User: The target is bacterial small ribosomal subunit protein bS20: MANIKQQKKRIRLAEKQRLRNRHAKSSIKTLFKRLEAQVADGQTDEAARTATFLTSRIDKAAAKGVLHKNNAAHKKSRVAHTLARLSA

The starting nanobody, numbered sequentially along its chain, is: EVQLVESGGGLVQAGGSLRLSCAASGFGFRWYPMGWYRQAPGKQRVVVASIGIDGNTDYANSVKGRFTISRDNAKNTVYLQMNSLKPEDTAVYYCARLVVGRDGTETSWGQGTQVTVSS

Computed backbone of the complex, before any changes:
């Protein structure tokens, strides 16, 4: 059984992990909003760069366990689908 | 590895209907958005319709209300129902898997199926 000192350390580490996960998810939401705006405005080069960066952030979040593998696949699919609108 | 095979094209009179099919293999079909593109003679290949893995659809303005994209994950197949066809719809139609690569969208293409709409 963990002593009181080890229990307090585990609580602090869990809290730090929760904050990192929240920041990563918030960053991904912000990048999606940016991508959608860039696509709506016809900003082809900017949208391509945002899509590539957003895909990388999603992959990193999945590797860290912030996103489940299936959730990451859904988000990457949405990125590709959104970017494809510029070909219309 | 990735294979996309279009079918269902042909010659049809204006106002008619066609249903295109695309059989997909060599990848986890359910995890990728899919699209239909078309290329008229002397023109660029452009997106006509696309469908996400959740079933969300997008259409080019020129086909809204006339074309319907759908997918069947059990059959690894994407469809394009084309109604009220016009001579302007004459093109080679391509099935596409949509992926974001380093330089934007990287698309895998089928060989295409010809749709010809006579007036």
């Amino acid at each position: 059984m963990a002593n009181i000192k080890q229990q307090k350390k585990r609580i602090r580490l869990a809290e730090k992990q929760r904050l990192r996960n929240r920041h990563a998810k918030s960053s991904i939401k912000t990048l999606f909003k940016r991508l959608e705006a860039q696509v709506a405005d016809g900003q082809t080069d900017e949208a391509a760069r945002t899509a590539t960066f957003l895909t990388s952030r999603i992959d990193k979040a999945a590797a860290k366990g912030v996103l489940h593998k299936n959730n990451a696949a859904h988000k990457k699919s949405r990125v590709a689908h959104t970017l494809a609108r510029l070909s219309a | 590895e990735v294979q996309l095979v279009e079918s269902g094209g042909g010659l049809v009179q204006a106002g008619g209907s066609l249903r295109l099919s695309c059989a997909a293999s060599g990848f986890g079909f359910r995890w990728y958005p899919m699209g239909w593109y078309r290329q008229a003679p002397g023109k660029q290949r452009v997106v006509v319709a696309s469908i996400g893995i959740d079933g969300n659809t997008d259409y080019a303005n020129s086909v809204k209300g006339r074309f319907t994209i759908s997918r069947d994950n059990a059959k690894n197949t994407v469809y394009l129902q084309m109604n009220s066809l016009k001579p302007e719809d004459t093109a080679v139609y391509y099935c596409a898997r949509l992926v974001v690569g380093r330089d934007g969208t990287e698309t895998s293409w089928g060989q295409g199926t010809q749709v010809t709409v006579s007036s």

Advisor: All structures here are computed, so every effect on binding is a prediction rather than a measurement.

User: How would you characterise the impact of Y to P at binder position 32 on the bound state?

Advisor: Y32, in CDR1, only grazes the target's S77. The bound state is predicted to be strongly destabilised. No reliable pose emerges, perhaps because tyrosine supports a loop shape that proline cannot.

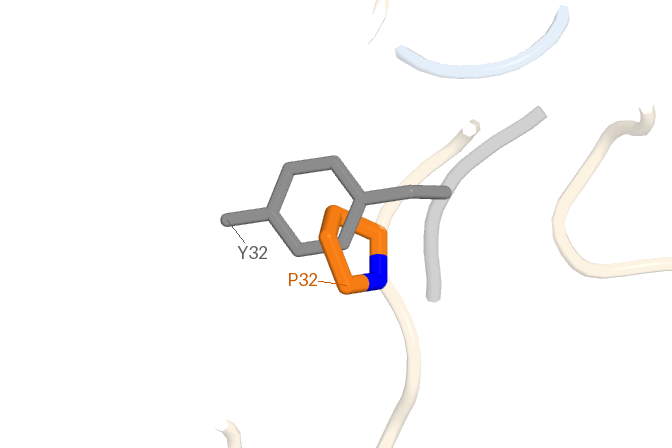
Y to P at position 32, old side chain gray and new orange, with no target residue (blue in close-ups) near enough to draw. Throughout, dashed lines are the polar contacts of just the one model drawn; the text counts only contacts that most of the models share.

User: How does I to F at position 53 alter the way the binder recognises the target?

Advisor: I53, in CDR2, rests against the target's H74 and S77. Predicted recognition worsens sharply. The binder cannot be placed with confidence, and the ring may be too bulky for this spot.

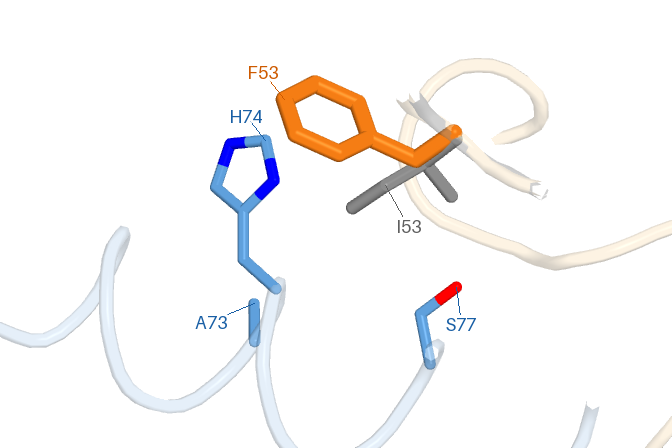
I to F at position 53, overlaid on the parent's pose, with target A73, H74 and S77.

User: Would ordering V to R at position 100 give me a better binder than I have now?

Advisor: V100, in CDR3, sits against the target's A51, V79 and A80. No, expect a worse binder. There is no dependable pose to inspect, but a long, charged side chain probably suits this nonpolar patch poorly.

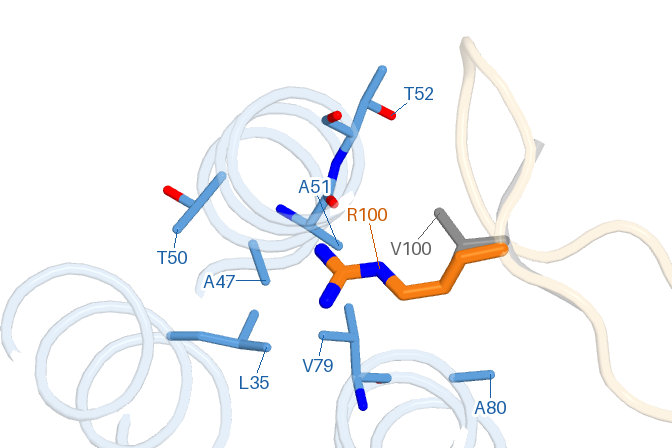
V to R at position 100, overlaid on the parent's pose, with target residues including A51, V79 and A80.

User: Does I to D at position 53 make this a better binder?

Advisor: I53 meets the target's H74 and S77 through packing alone. Yes, it is predicted to, and this variant becomes the parent. Aspartate keeps that packing and hydrogen-bonds to both residues, likely satisfying polar groups that isoleucine cannot. The binder's P33 also gains contact with target A80, and its D54 with target H74.

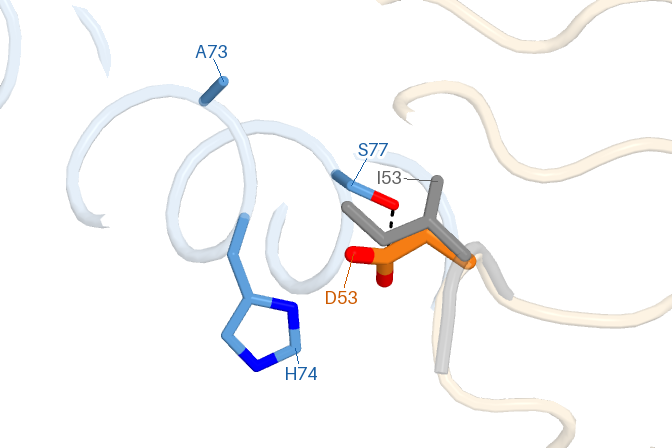
I to D at position 53, with target A73, H74 and S77.

User: What does G to P at position 104 do to the bound state?

Advisor: G104, in CDR3, lightly brushes the target's A48 and L83. The modelled bound state is destabilised. Proline just reaches target S87, and binder L98 gains contact with target A84. However, binder D58 stops packing against target R85, and binder G101 loses its backbone hydrogen bond to target T52. Proline may restrict a loop that needs glycine's freedom.

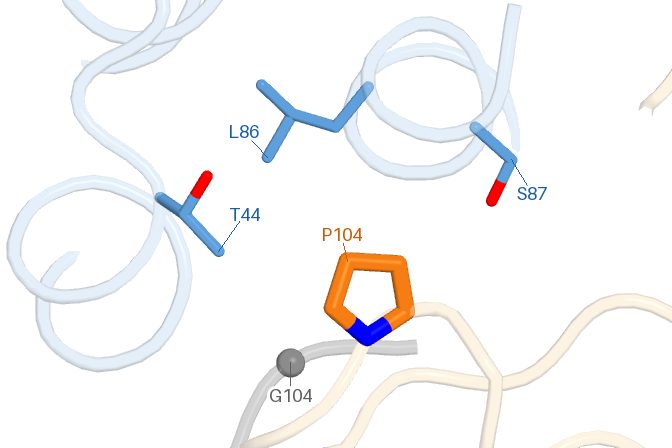
G to P at position 104, the parent overlaid on the new pose, with target T44, L86 and S87.

User: How does G to Q at position 52 affect recognition?

Advisor: G52, in CDR2, makes only faint contact with the target's H81. Recognition is predicted to be far worse. Glutamine lies against target R78 and H81, but binder D58 loses its hydrogen bond to H81. The added side chain seems to disturb a more valuable interaction.

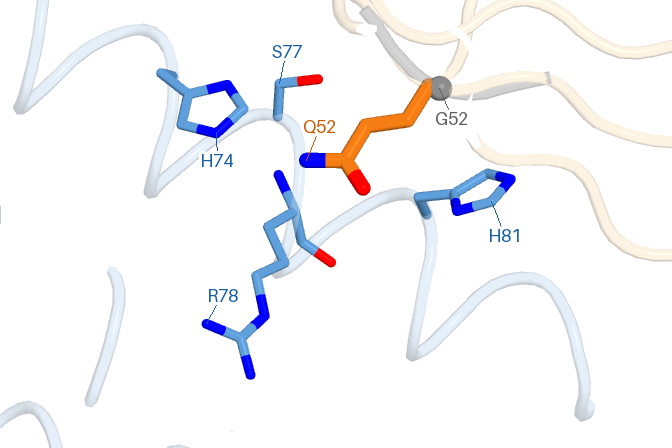
G to Q at position 52, with target H74, S77, R78 and H81.

User: Would I get a better binder by ordering D to T at position 53?

Advisor: The parent's D53 hydrogen-bonds to the target's H74 and S77. No, the prediction is a much worse binder. No trustworthy pose is found. Being small and polar is apparently not enough, perhaps because threonine lacks the carboxylate's reach and charge.

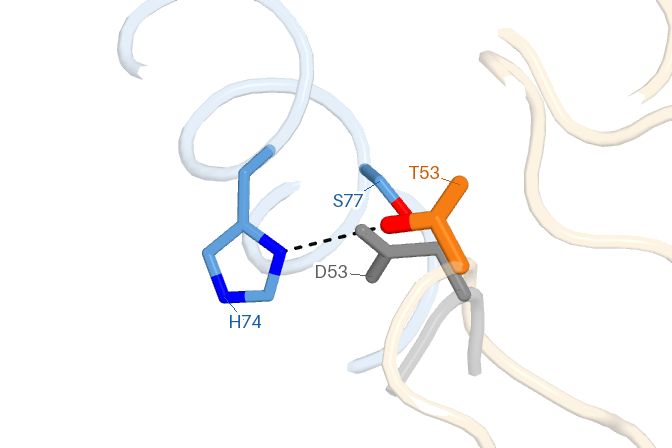
D to T at position 53, with target H74 and S77.

User: Does G to Y at position 104 improve the binder?

Advisor: G104 has only marginal contact with the target's A48 and L83. No, predicted binding is worse. Tyrosine packs against target T44, A48 and L83, yet the backbone bond from binder G101 to target T52 disappears, as it does with proline. That shared loss suggests glycine helps position the loop.

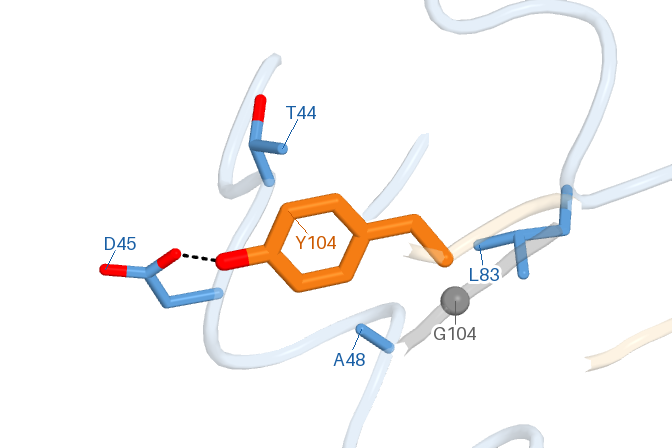
G to Y at position 104, with target T44, D45, A48 and L83.

User: How would you describe the effect of P to Y at position 33 on the bound state?

Advisor: P33, in CDR1, lies against the target's S77, A80 and H81. The computed bound state is destabilised. Y33 contacts target S77, R78 and H81, and its backbone hydrogen-bonds to S77, but the pose shifts. Binder Y32 and L98 gain contacts, while binder W31 leaves target A73 and H74, and binder D53 loses its bond to S77. The large ring probably pushes the binder out of place.

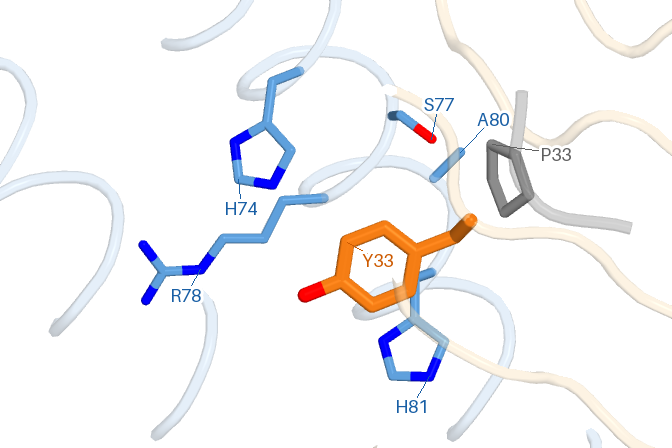
P to Y at position 33, with target H74, S77, R78, A80 and H81.

User: How does D to H at position 53 change recognition of the target?

Advisor: D53 packs and hydrogen-bonds with the target's H74 and S77. Predicted recognition worsens greatly. As with phenylalanine, no convincing pose results, which suggests that rings fit badly here.

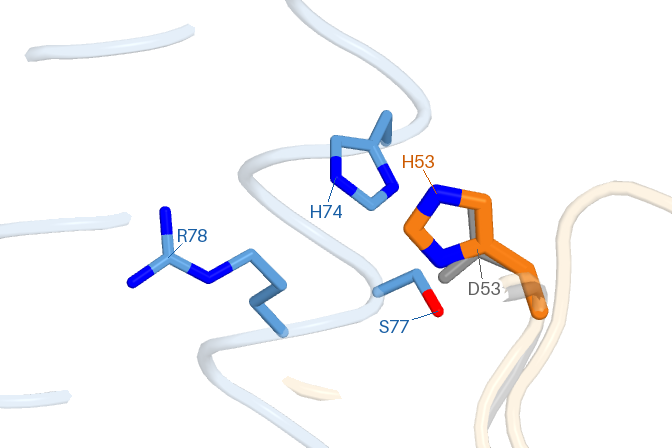
D to H at position 53, overlaid on the parent's pose, with target H74, S77 and R78.

User: Would ordering L to W at position 98 get me a better binder?

Advisor: L98, in CDR3, skims the target's A80 and A84. No, a far worse binder is expected. Tryptophan settles against A84, but the hydrogen bond from binder D58 to target H81 is lost. As at position 52, extra bulk may upset the arrangement around that histidine.

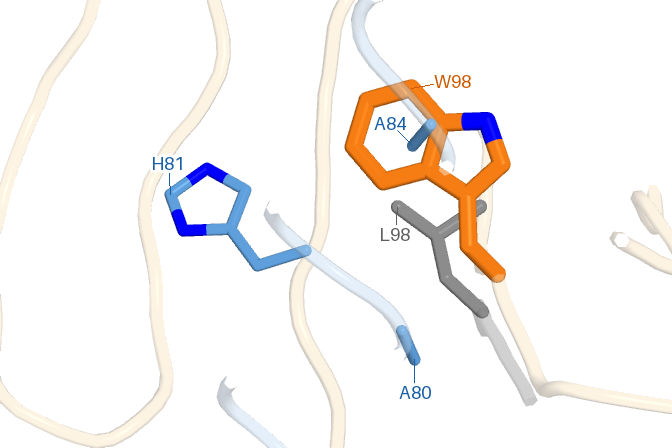
L to W at position 98, with target A80, H81 and A84.

User: Does Y to W at position 32 make for a better binder?

Advisor: Y32 hardly contacts the target's S77. No, it is predicted to make a much worse one. The pose is too uncertain for contacts to explain why. With proline also faring badly, tyrosine may have a structural role within the binder.

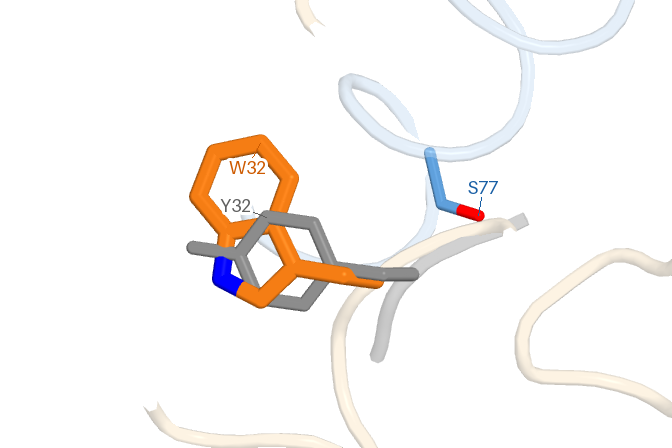
Y to W at position 32, with target S77.

User: What is the impact of T to L at position 105 on the bound state?

Advisor: T105, in CDR3, only just reaches the target's L83 and A84. The bound state is predicted to be stabilised, so this mutation joins D53 in the parent. Leucine packs against target A80, L83 and A84, and binder G104 gains a backbone hydrogen bond to target T52. A larger aliphatic side chain likely covers this nonpolar helix face more fully.

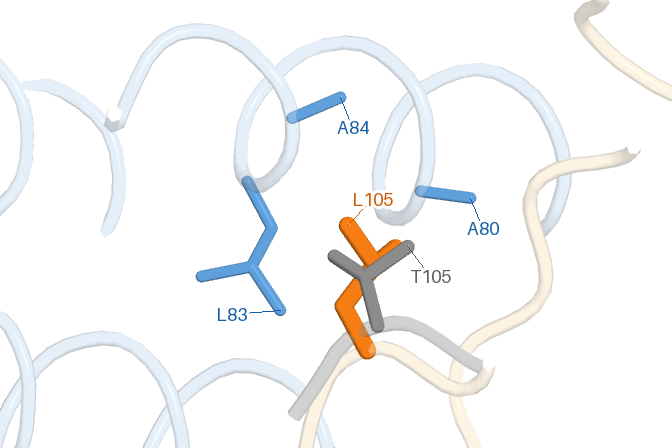
T to L at position 105, with target A80, L83 and A84.

User: How does P to S at position 33 alter recognition?

Advisor: P33 rests on the target's S77, A80 and H81. Predicted recognition improves, and the parent now takes S33 as well. Serine keeps contact with H81 and forms hydrogen bonds with S77 that involve both residues' backbones and side chains, although binder W31 loses contact with target H74. Unlike proline, serine offers a backbone NH and a hydroxyl, and it probably fits without the crowding that tyrosine brings.

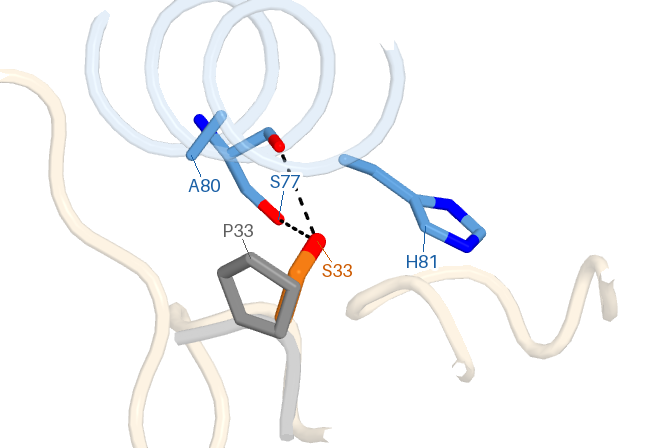
P to S at position 33, with target S77, A80 and H81.

User: On this parent, would ordering V to R at position 100 give me a better binder?

Advisor: V100 still sits on the target's A51, V79 and A80. No, expect a far worse binder. Arginine hydrogen-bonds to target T52, makes a backbone-to-backbone bond with K76, and contacts T55, V79, A80 and L83. Binder L98 also gains a backbone bond to target S77. But binder W31 comes off target N70 and A73, and binder S33 loses its bond to the S77 backbone. Accommodating arginine appears to cost CDR1 more than CDR3 gains.

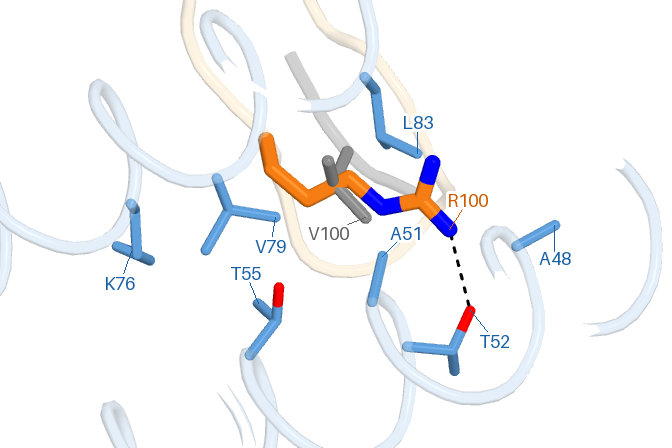
V to R at position 100, with target residues including T52, T55, K76, V79 and L83.

User: Does D to I at position 53 make this binder better?

Advisor: D53 still hydrogen-bonds to the target's H74 and S77. No, the prediction is a worse one. Isoleucine keeps the packing but forms neither bond, and a new hydrogen bond from binder N56 to target H81 apparently does not compensate. This agrees with the opposite mutation in the starting design.

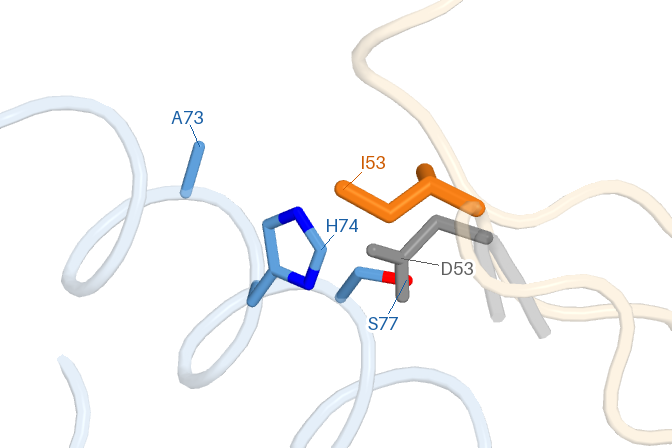
D to I at position 53, with target A73, H74 and S77.

User: Which design is best overall?

Advisor: The best combines I to D at position 53, T to L at position 105 and P to S at position 33. It is predicted to bind far better than the start, with a confidently modelled interface.

Its sequence is: EVQLVESGGGLVQAGGSLRLSCAASGFGFRWYSMGWYRQAPGKQRVVVASIGDDGNTDYANSVKGRFTISRDNAKNTVYLQMNSLKPEDTAVYYCARLVVGRDGLETSWGQGTQVTVSS

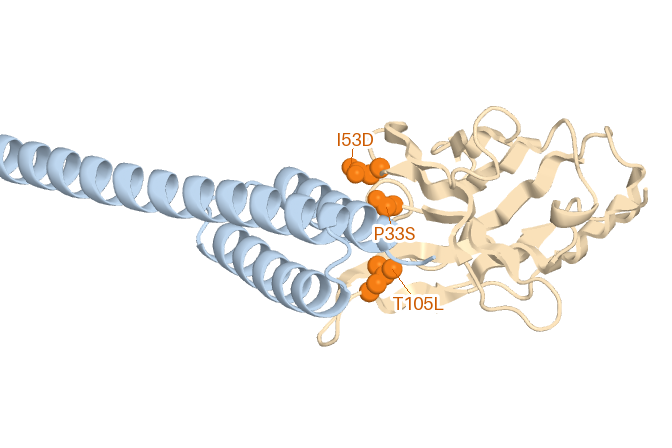
The final complex, target pale blue and binder pale orange, with side chains that differ from the start as orange spheres.

User: What does this target want from a binder?

Advisor: The predictions favour compact hydrogen-bonding partners along the target's H74, S77 and H81: serine at binder position 33 and, of the residues tried, specifically aspartate at 53. Binder S50 and D58 bond to H81, and D58 also forms a salt bridge with target R85.

For the target's nonpolar A51, V79, A80, L83 and A84, they favour the aliphatic side chains of binder V100 and L105. The backbones of binder G101 and G104 hold target T52. At the edges, binder W31 covers target N70 and A73, while framework Y37 and V47 meet target S87.

They disfavour rings or threonine at binder position 53, added bulk at 33, 52 or 98, arginine at 100, and the replacements tried for Y32 and G104. New contacts tend not to help predicted binding when they cost existing hydrogen bonds to the target's T52, S77 or H81.